Biochemist: The target is the sulphur oxidation protein SoxZ domain-containing protein from Acinetobacter, possibly just one domain of it.

Target sequence: MSQLIFKAKLLDILTSVGDKGELKMRLVFKSQKYDKGLDEIVPCSQNVSVISDHHHMKDFYMSFKGREIYLPVELSTQMNGMNIFYKTTGDGKPLQLEEKAVKAA

Starting minibinder sequence: NSEEFKKMSEEELEEMMAESADKVEDIIREVVKNNPEVVDIDPQEAYLVKDGKVGPGIALTLNDEEGKPVKDVVVELN

A model of the two together, with the target as the first chain:
Amino acid sequence: MSQLIFKAKLLDILTSVGDKGELKMRLVFKSQKYDKGLDEIVPCSQNVSVISDHHHMKDFYMSFKGREIYLPVELSTQMNGMNIFYKTTGDGKPLQLEEKAVKAA
Amino acid sequence: NSEEFKKMSEEELEEMMAESADKVEDIIREVVKNNPEVVDIDPQEAYLVKDGKVGPGIALTLNDEEGKPVKDVVVELN
């Protein structure tokens, strides 16, 4: 099984309350799209749904606003493919490359 | 498991994606050709970790006239 890792700039963390009172949370990433009619790349956003196991991490994600991160994601489908979205996976944390880890002095 | 990814340098990751960049345009055009109902495509640079190896990829979200996602395709760029 392959793991998918997005490389993107985190713009915002949005929360809402669902119909049954449940917390919903999304990460909003800066992205681009190819517009077929214009034959151009134009700016857009890409959402990643934060699964409930990771809802406690809101302040952690906020610390990454404006920064480009490497985020593990999983594609989810529901209702026979009618609800297609990316979601957080694993421990929900952006990956830190070993070369950039701060050494203890 | 992302252990192999963390061992990569940022330079290696950027080179890997840059070497595959020409393939991205060809893939987008092929997807547009094969999906005439699609009016825009959201390409997202991504890395794939498969069998302990890190490779370049691209996640494409194909959208209809109303901007609704109708299909997602993940492509290995090798």
């Amino acid at each position: 099984m392959s793991q998918l890792i997005f490389k993107a700039k985190l713009l915002d963390i949005l929360t809402s309350v669902g119909d049954k009172g449940e917390l919903k949370m999304r990460l909003v990433f800066k992205s681009q799209k190819y517009d077929k009619g214009l034959d151009e790349i134009v700016p857009c956003s890409q959402n990643v749904s934060v699964i409930s196991d990771h809802h406690h991490m809101k302040d952690f994600y906020m610390s990454f606003k404006g920064r480009e991160i490497y985020l593990p994601v999983e594609l989810s489908t529901q209702m026979n493919g009618m609800n297609i979205f990316y979601k957080t996976t694993g421990d929900g944390k952006p990956l830190q490359l070993e070369e950039k880890a701060v050494k203890a002095a | 498991n992302s252990e192999e990814f963390k061992k990569m340098s940022e330079e290696e990751l950027e080179e890997m994606m840059a070497e595959s960049a020409d393939k991205v345009e060809d893939i987008i055009r092929e997807v547009v050709k094969n999906n005439p109902e699609v009016v825009d495509i959201d390409p997202q640079e991504a890395y794939l970790v498969k069998d302990g190896k890190v490779g370049p990829g691209i996640a494409l979200t194909l959208n209809d006239e109303e901007g609704k996602p109708v299909k997602d395709v993940v492509v290995e760029l090798n």

Structural biologist: All structures and binding changes here come from computer predictions, not lab measurements.

Biochemist: Does S9T/D72F help or hurt?

Structural biologist: Neither, by prediction, so the starting design remains the running best. Thr9, in a binder loop, rests against target Glu99, which serine only grazes. On the binder's third strand, Phe72 keeps aspartate's contacts with target Leu75 and Tyr86 but loses Ile84. Binder Glu10 also gives up its hydrogen bond to Glu99, so gains and losses may cancel.

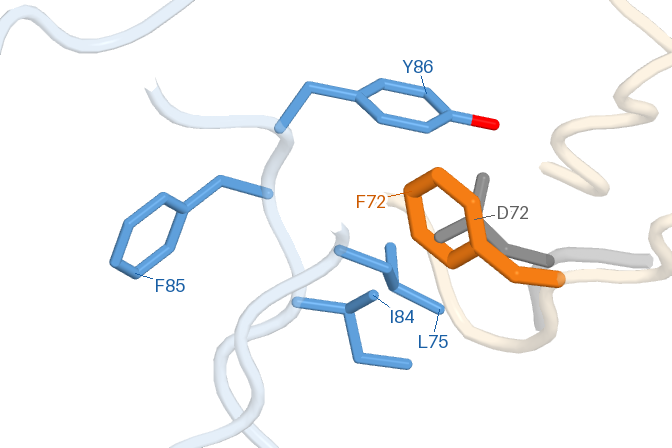
D72F beside target Leu75, Ile84 and Tyr86, with the old side chain gray, the new one orange and target residues blue. Throughout, dashed lines are the polar contacts of just the one model drawn; the text counts only contacts that most of the models share.

Biochemist: Is V49I/T61I/D72F likely to gain or lose affinity?

Structural biologist: It is predicted to gain a great deal, and becomes the running best. On the binder's first strand, Ile49 reaches target Ile5. On the second, Thr61 hardly meets the target, whereas Ile61 lies against its Leu75, Ile84 and Tyr86. Phe72 joins in at target Leu75, Thr77 and Ile84. Covering this greasy patch with nonpolar side chains plausibly helps, though no single edit can take the credit.

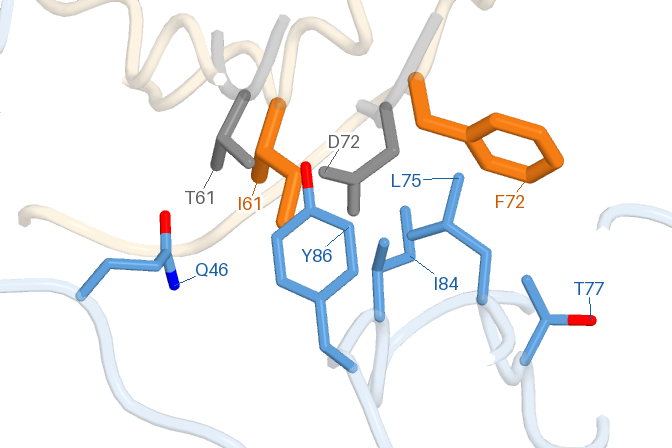
D72F and T61I with target Leu75, Thr77, Ile84 and Tyr86.

Biochemist: Which direction does binding move with N1Y/S2N/A59R?

Structural biologist: Sharply downward in the prediction, and the edits are dropped. In the running best, the binder's terminal Asn1 brushes target Gln3, Ser2 in the first helix touches target Leu95, and Ala59 on the second strand sits against target Tyr86. The mutant has no reliable docked position. A long, charged arginine might not fit in alanine's place, but the other edits could also be responsible.

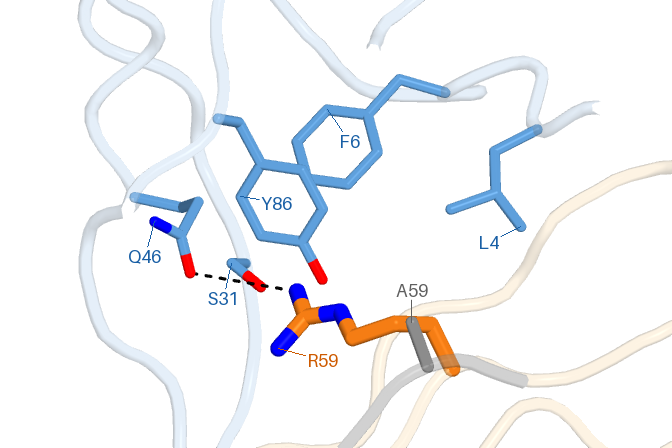
A59R with target Leu4, Phe6, Gln46 and Tyr86.

Biochemist: Is V32G going to bind the target worse?

Structural biologist: Yes, it is predicted to be far worse, so valine stays. Val32, in the binder's second helix, nestles against target Tyr34 and Lys36. With glycine, the binder cannot be placed with confidence. Glycine removes the side chain and tends to destabilize helices, and either effect could matter.

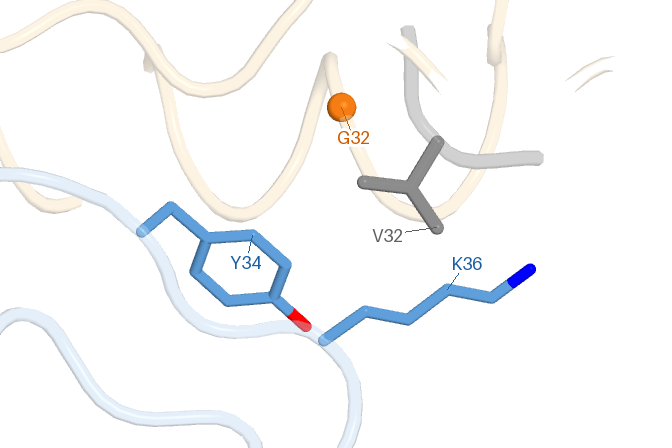
V32G laid onto the earlier design's pose, beside target Tyr34 and Lys36.

Biochemist: Does E14D help or hurt?

Structural biologist: It helps predicted binding, and this mutant becomes the running best. Glu14, in the binder's second helix, forms a salt bridge with target Lys7, and so does Asp14. The shorter side chain may hold the charge in a better position, but the contacts themselves don't explain the gain.

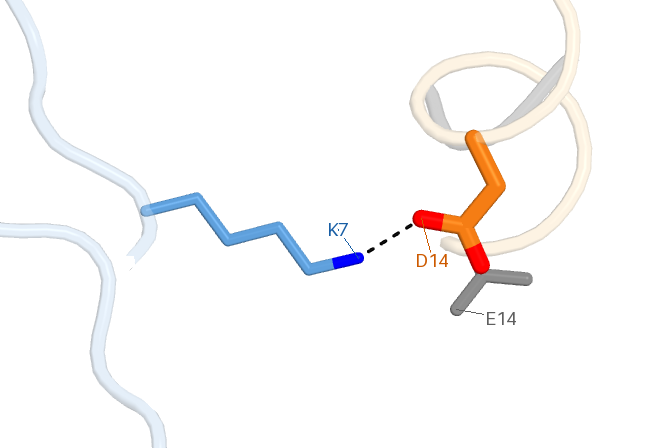
E14D beside target Lys7.

Biochemist: Is Y47F likely to gain or lose affinity?

Structural biologist: It is expected to lose a lot, and is not kept. Tyr47, on the binder's first strand, pairs its backbone with target Ile5 and lays its side chain against target Lys7 and Tyr70. Phenylalanine lacks only the hydroxyl, yet no dependable complex emerges. That hydroxyl has no evident bonding partner on the target, so the cause is unclear.

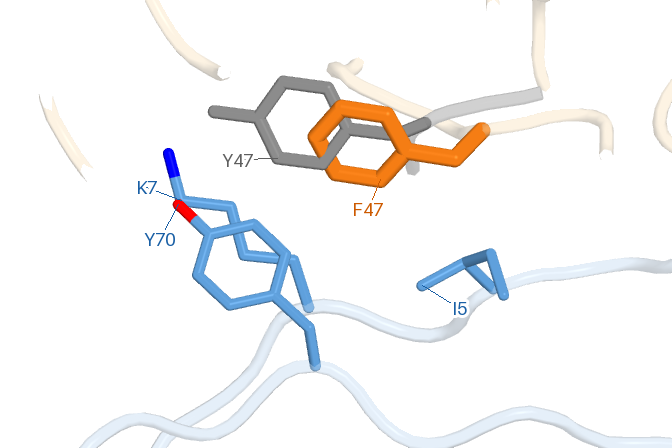
Y47F with target Ile5, Lys7 and Tyr70.

Biochemist: Which way does binding move with V32Q/L48N?

Structural biologist: Steeply downward, as modelled, leaving the running best unchanged. Binder Val32 normally contacts target Tyr34 and Lys36, while Leu48 on the first strand covers target Leu4. Both become polar amides, and the docking turns uncertain. Together with V32G, this suggests that nonpolar packing matters at position 32, though L48N's share can't be separated.

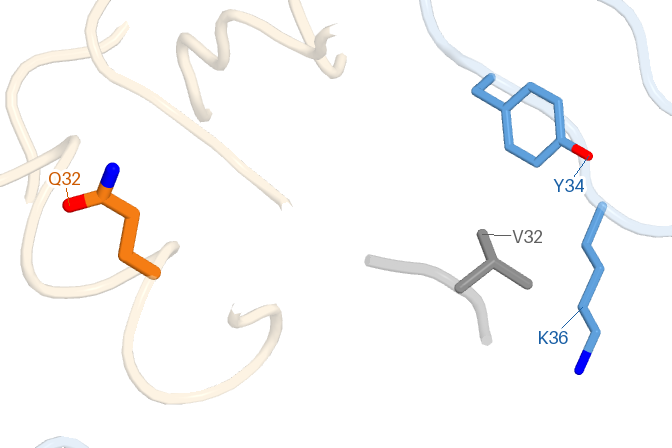
V32Q superimposed on the earlier design's pose, with target Tyr34 and Lys36.

Biochemist: Is P43L/V70I going to bind worse?

Structural biologist: No, it is predicted to bind better, and becomes the running best. Pro43, on the binder's first strand, just leans on target Gln32 and Lys33. Leu43 makes backbone hydrogen bonds with target Ser31 and Gln32, and its side chain meets target Lys33, Tyr34 and Ile41. Proline has no backbone NH to donate, so replacing it plausibly improves strand pairing. Ile70, on the third strand, only skims target Ile84, much as valine does. The contacts point to position 43 without isolating it.

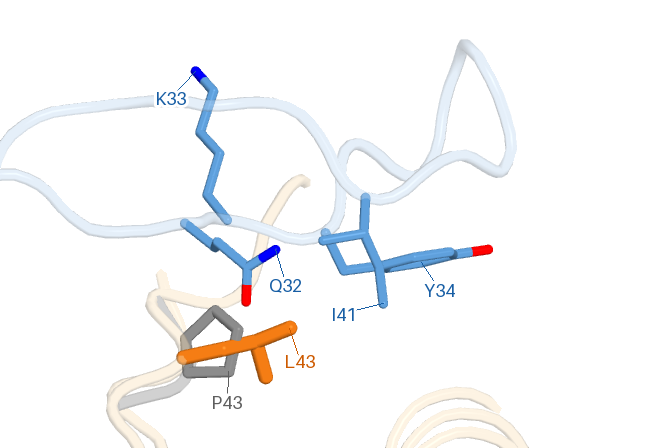
P43L with target Gln32, Lys33, Tyr34 and Ile41.

Biochemist: Does L43I/Y47F help or hurt?

Structural biologist: It hurts badly in the prediction, and is discarded. Binder Ile43 keeps leucine's contacts and adds packing against target Gln32. Phe47 keeps tyrosine's contacts too, while binder Glu10 loses its hydrogen bond to target Glu99. These small shifts hardly account for the drop, but Y47F is the likelier cause, given its result alone.

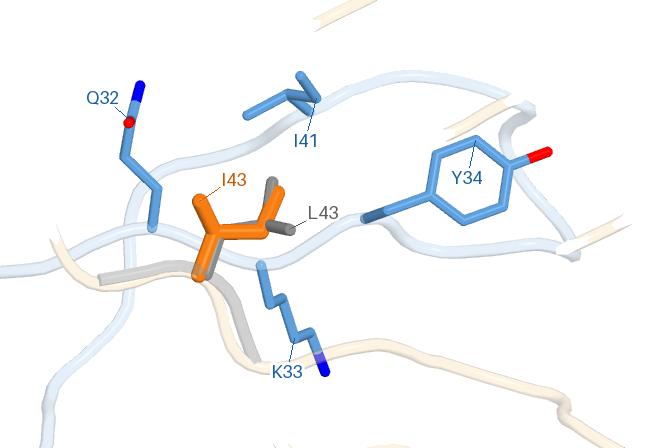
L43I beside target Gln32, Lys33, Tyr34 and Ile41.

Biochemist: Is E25K/L43I likely to gain or lose affinity?

Structural biologist: Likely neither; predicted affinity holds, and the running best stands. Glu25, in the binder's second helix, has no lasting target contact, and lysine only just reaches target Asp39 and Ile41. Binder Ile43 again preserves the backbone bonds and packing. Isoleucine therefore seems tolerated, which strengthens the suspicion of Y47F in the previous mutant.

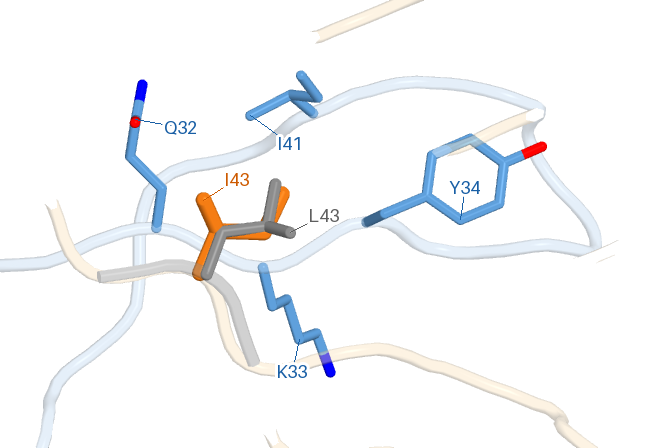
L43I among target Gln32, Lys33, Tyr34 and Ile41.

Biochemist: Which direction does binding move with E10R/Y47F?

Structural biologist: Downward, by prediction, so neither edit is kept. Glu10, in the binder's second helix, forms a salt bridge with target Lys100 but sits near the like-charged Glu99. Arg10 bridges to Glu99 instead, bonds to the backbones of target Glu68 and Glu98, and touches Tyr70 and Leu97. Phe47 retains tyrosine's contacts, but binder Phe5 loses target Tyr70. The drop is milder than with Y47F alone, so arginine may partly compensate.

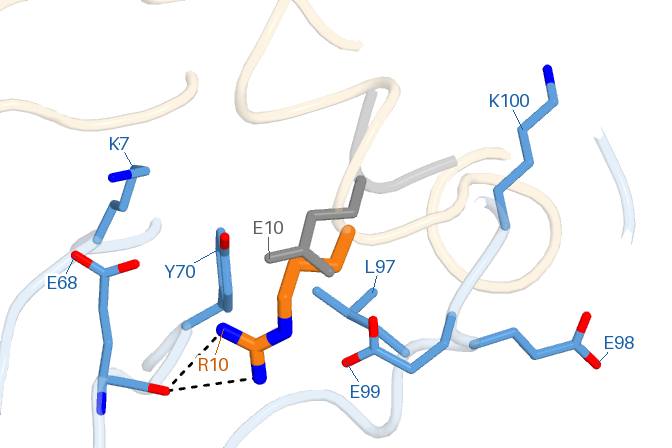
E10R with target Glu68, Tyr70, Leu97, Glu98, Glu99 and Lys100.

Biochemist: Is F5Y/L43Q/Q44E going to bind worse?

Structural biologist: Yes, much worse in the prediction, and it is set aside. Phe5, in the binder's first helix, fits among target Ile5, Tyr70, Leu95 and Leu97; tyrosine keeps only Ile5 and Leu95. Binder Gln43 retains the backbone bonds but loses target Lys33, Tyr34 and Ile41. Next door, Glu44 keeps glutamine's contacts with target Phe6 and Ser31 and adds Gln46. Extra polarity at the hydrophobic sites is a plausible cause, but the edits can't be disentangled.

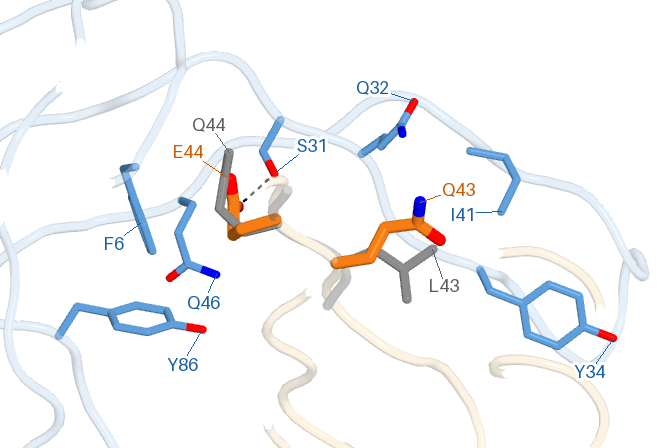
L43Q and Q44E with target Phe6, Ser31, Gln32, Tyr34, Ile41 and Gln46.

Biochemist: Does E10W/I28V/I49L help or hurt?

Structural biologist: It hurts predicted binding, so the running best stays. Binder Trp10 trades the Lys100 salt bridge for target Ile5, Tyr70, Leu95 and Leu97. Binder Phe5 loses Tyr70 and Leu97, suggesting that the two rings compete. Val28, in the second helix, keeps target Tyr34 but loses Ile41. Binder Leu49 loses both the packing on target Ile5 and the backbone bond to Gln3. Any of these could contribute.

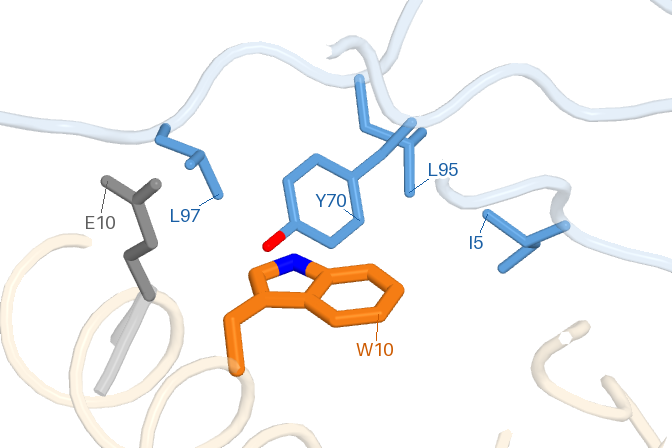
E10W, with the old binder laid onto the new pose, beside target Ile5, Tyr70, Leu95 and Leu97.

Biochemist: Is E10K/A46Y/F72P likely to gain or lose affinity?

Structural biologist: Neither; computed binding is about level, and the edits are not adopted. Binder Lys10 gives up the links to target Glu99 and Lys100 and lies near the like-charged Lys7. On the first strand, Tyr46 keeps alanine's contact with target Leu4 and adds Phe6. Binder Pro72 still touches target Leu75 and Ile84, though not Thr77. The added packing may offset the losses; at least in this combination, Glu10 and Phe72 are replaceable.

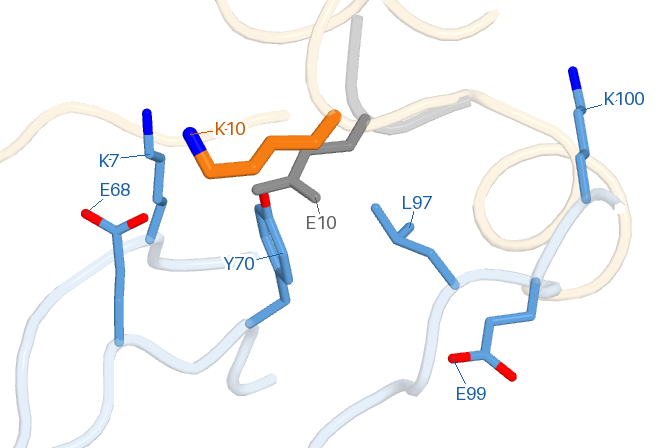
E10K with target Lys7, Glu99 and Lys100.

Biochemist: Which way does binding move with I28V/D40S?

Structural biologist: Downward, as modelled, and the running best is retained. Binder Val28 again falls short of target Ile41. Asp40, on the binder's first strand, forms a salt bridge with target Lys33, whereas serine only touches that lysine. The missing charge pair could explain the loss, although this mutant alone can't clear I28V.

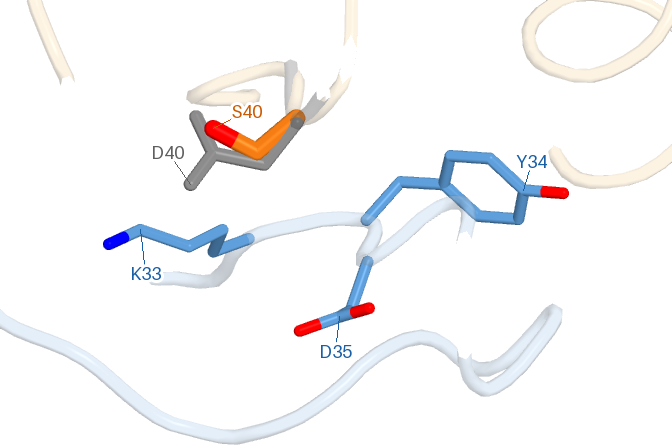
D40S with target Lys33, Tyr34 and Asp35.

Biochemist: Is S2T/I28V going to bind worse?

Structural biologist: No, about equally by prediction, and the running best is unchanged. Binder Thr2 contacts target Leu95 just as serine does, and Val28 keeps target Tyr34 without Ile41. Unless threonine masks a cost, I28V is tolerated, which points toward D40S in the previous mutant.

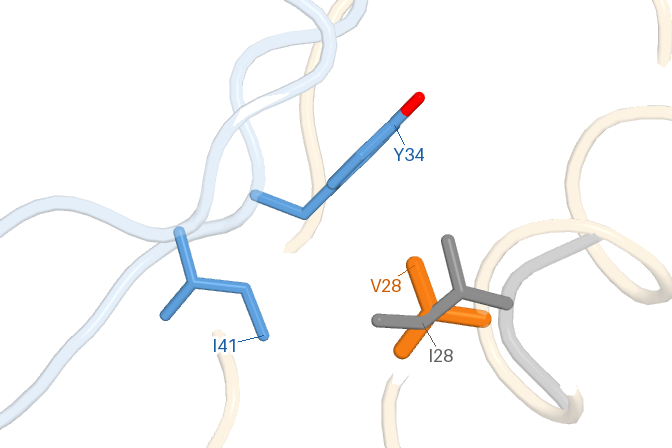
I28V beside target Tyr34 and Ile41.

Biochemist: Which design is best overall?

Structural biologist: The one carrying E14D/P43L/V49I/T61I/V70I/D72F. It is predicted to bind far better than the start, with a confidently modelled interface.

Final sequence: NSEEFKKMSEEELDEMMAESADKVEDIIREVVKNNPEVVDIDLQEAYLIKDGKVGPGIALILNDEEGKPIKFVVVELN

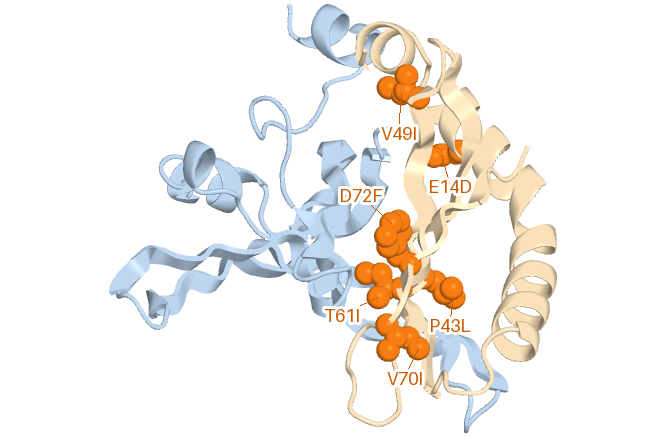
The whole final complex, with the target pale blue, the binder pale orange and side chains that differ from the start as orange spheres.

Biochemist: What does this target want from a binder?

Structural biologist: The predictions favor a strand that pairs with the target's backbone, through binder positions 39, 41 and 43 along target Lys36, Tyr34 and Gln32, and positions 47 and 49 along target Ile5 and Gln3. Position 43 suits leucine or isoleucine, which offer both a backbone NH and a greasy side chain.

Around that strand, they favor nonpolar packing: binder Phe5 among target Ile5, Tyr70, Leu95 and Leu97; Val32 against target Tyr34 and Lys36; Leu48 and Ile49 over target Leu4 and Ile5; and Ile61 and Phe72 on the patch around target Ile84, though the ring at 72 appears optional. Acidic binder residues should face the target's lysines, Asp14 at Lys7 and probably Asp40 at Lys33.

The clearest things to avoid are phenylalanine in place of binder Tyr47 and glycine at 32. On weaker evidence, from combined edits, the predictions also disfavor more polar side chains at binder positions 5, 32, 43 and 48, arginine at 59, and a bulky ring at 10 that may crowd Phe5.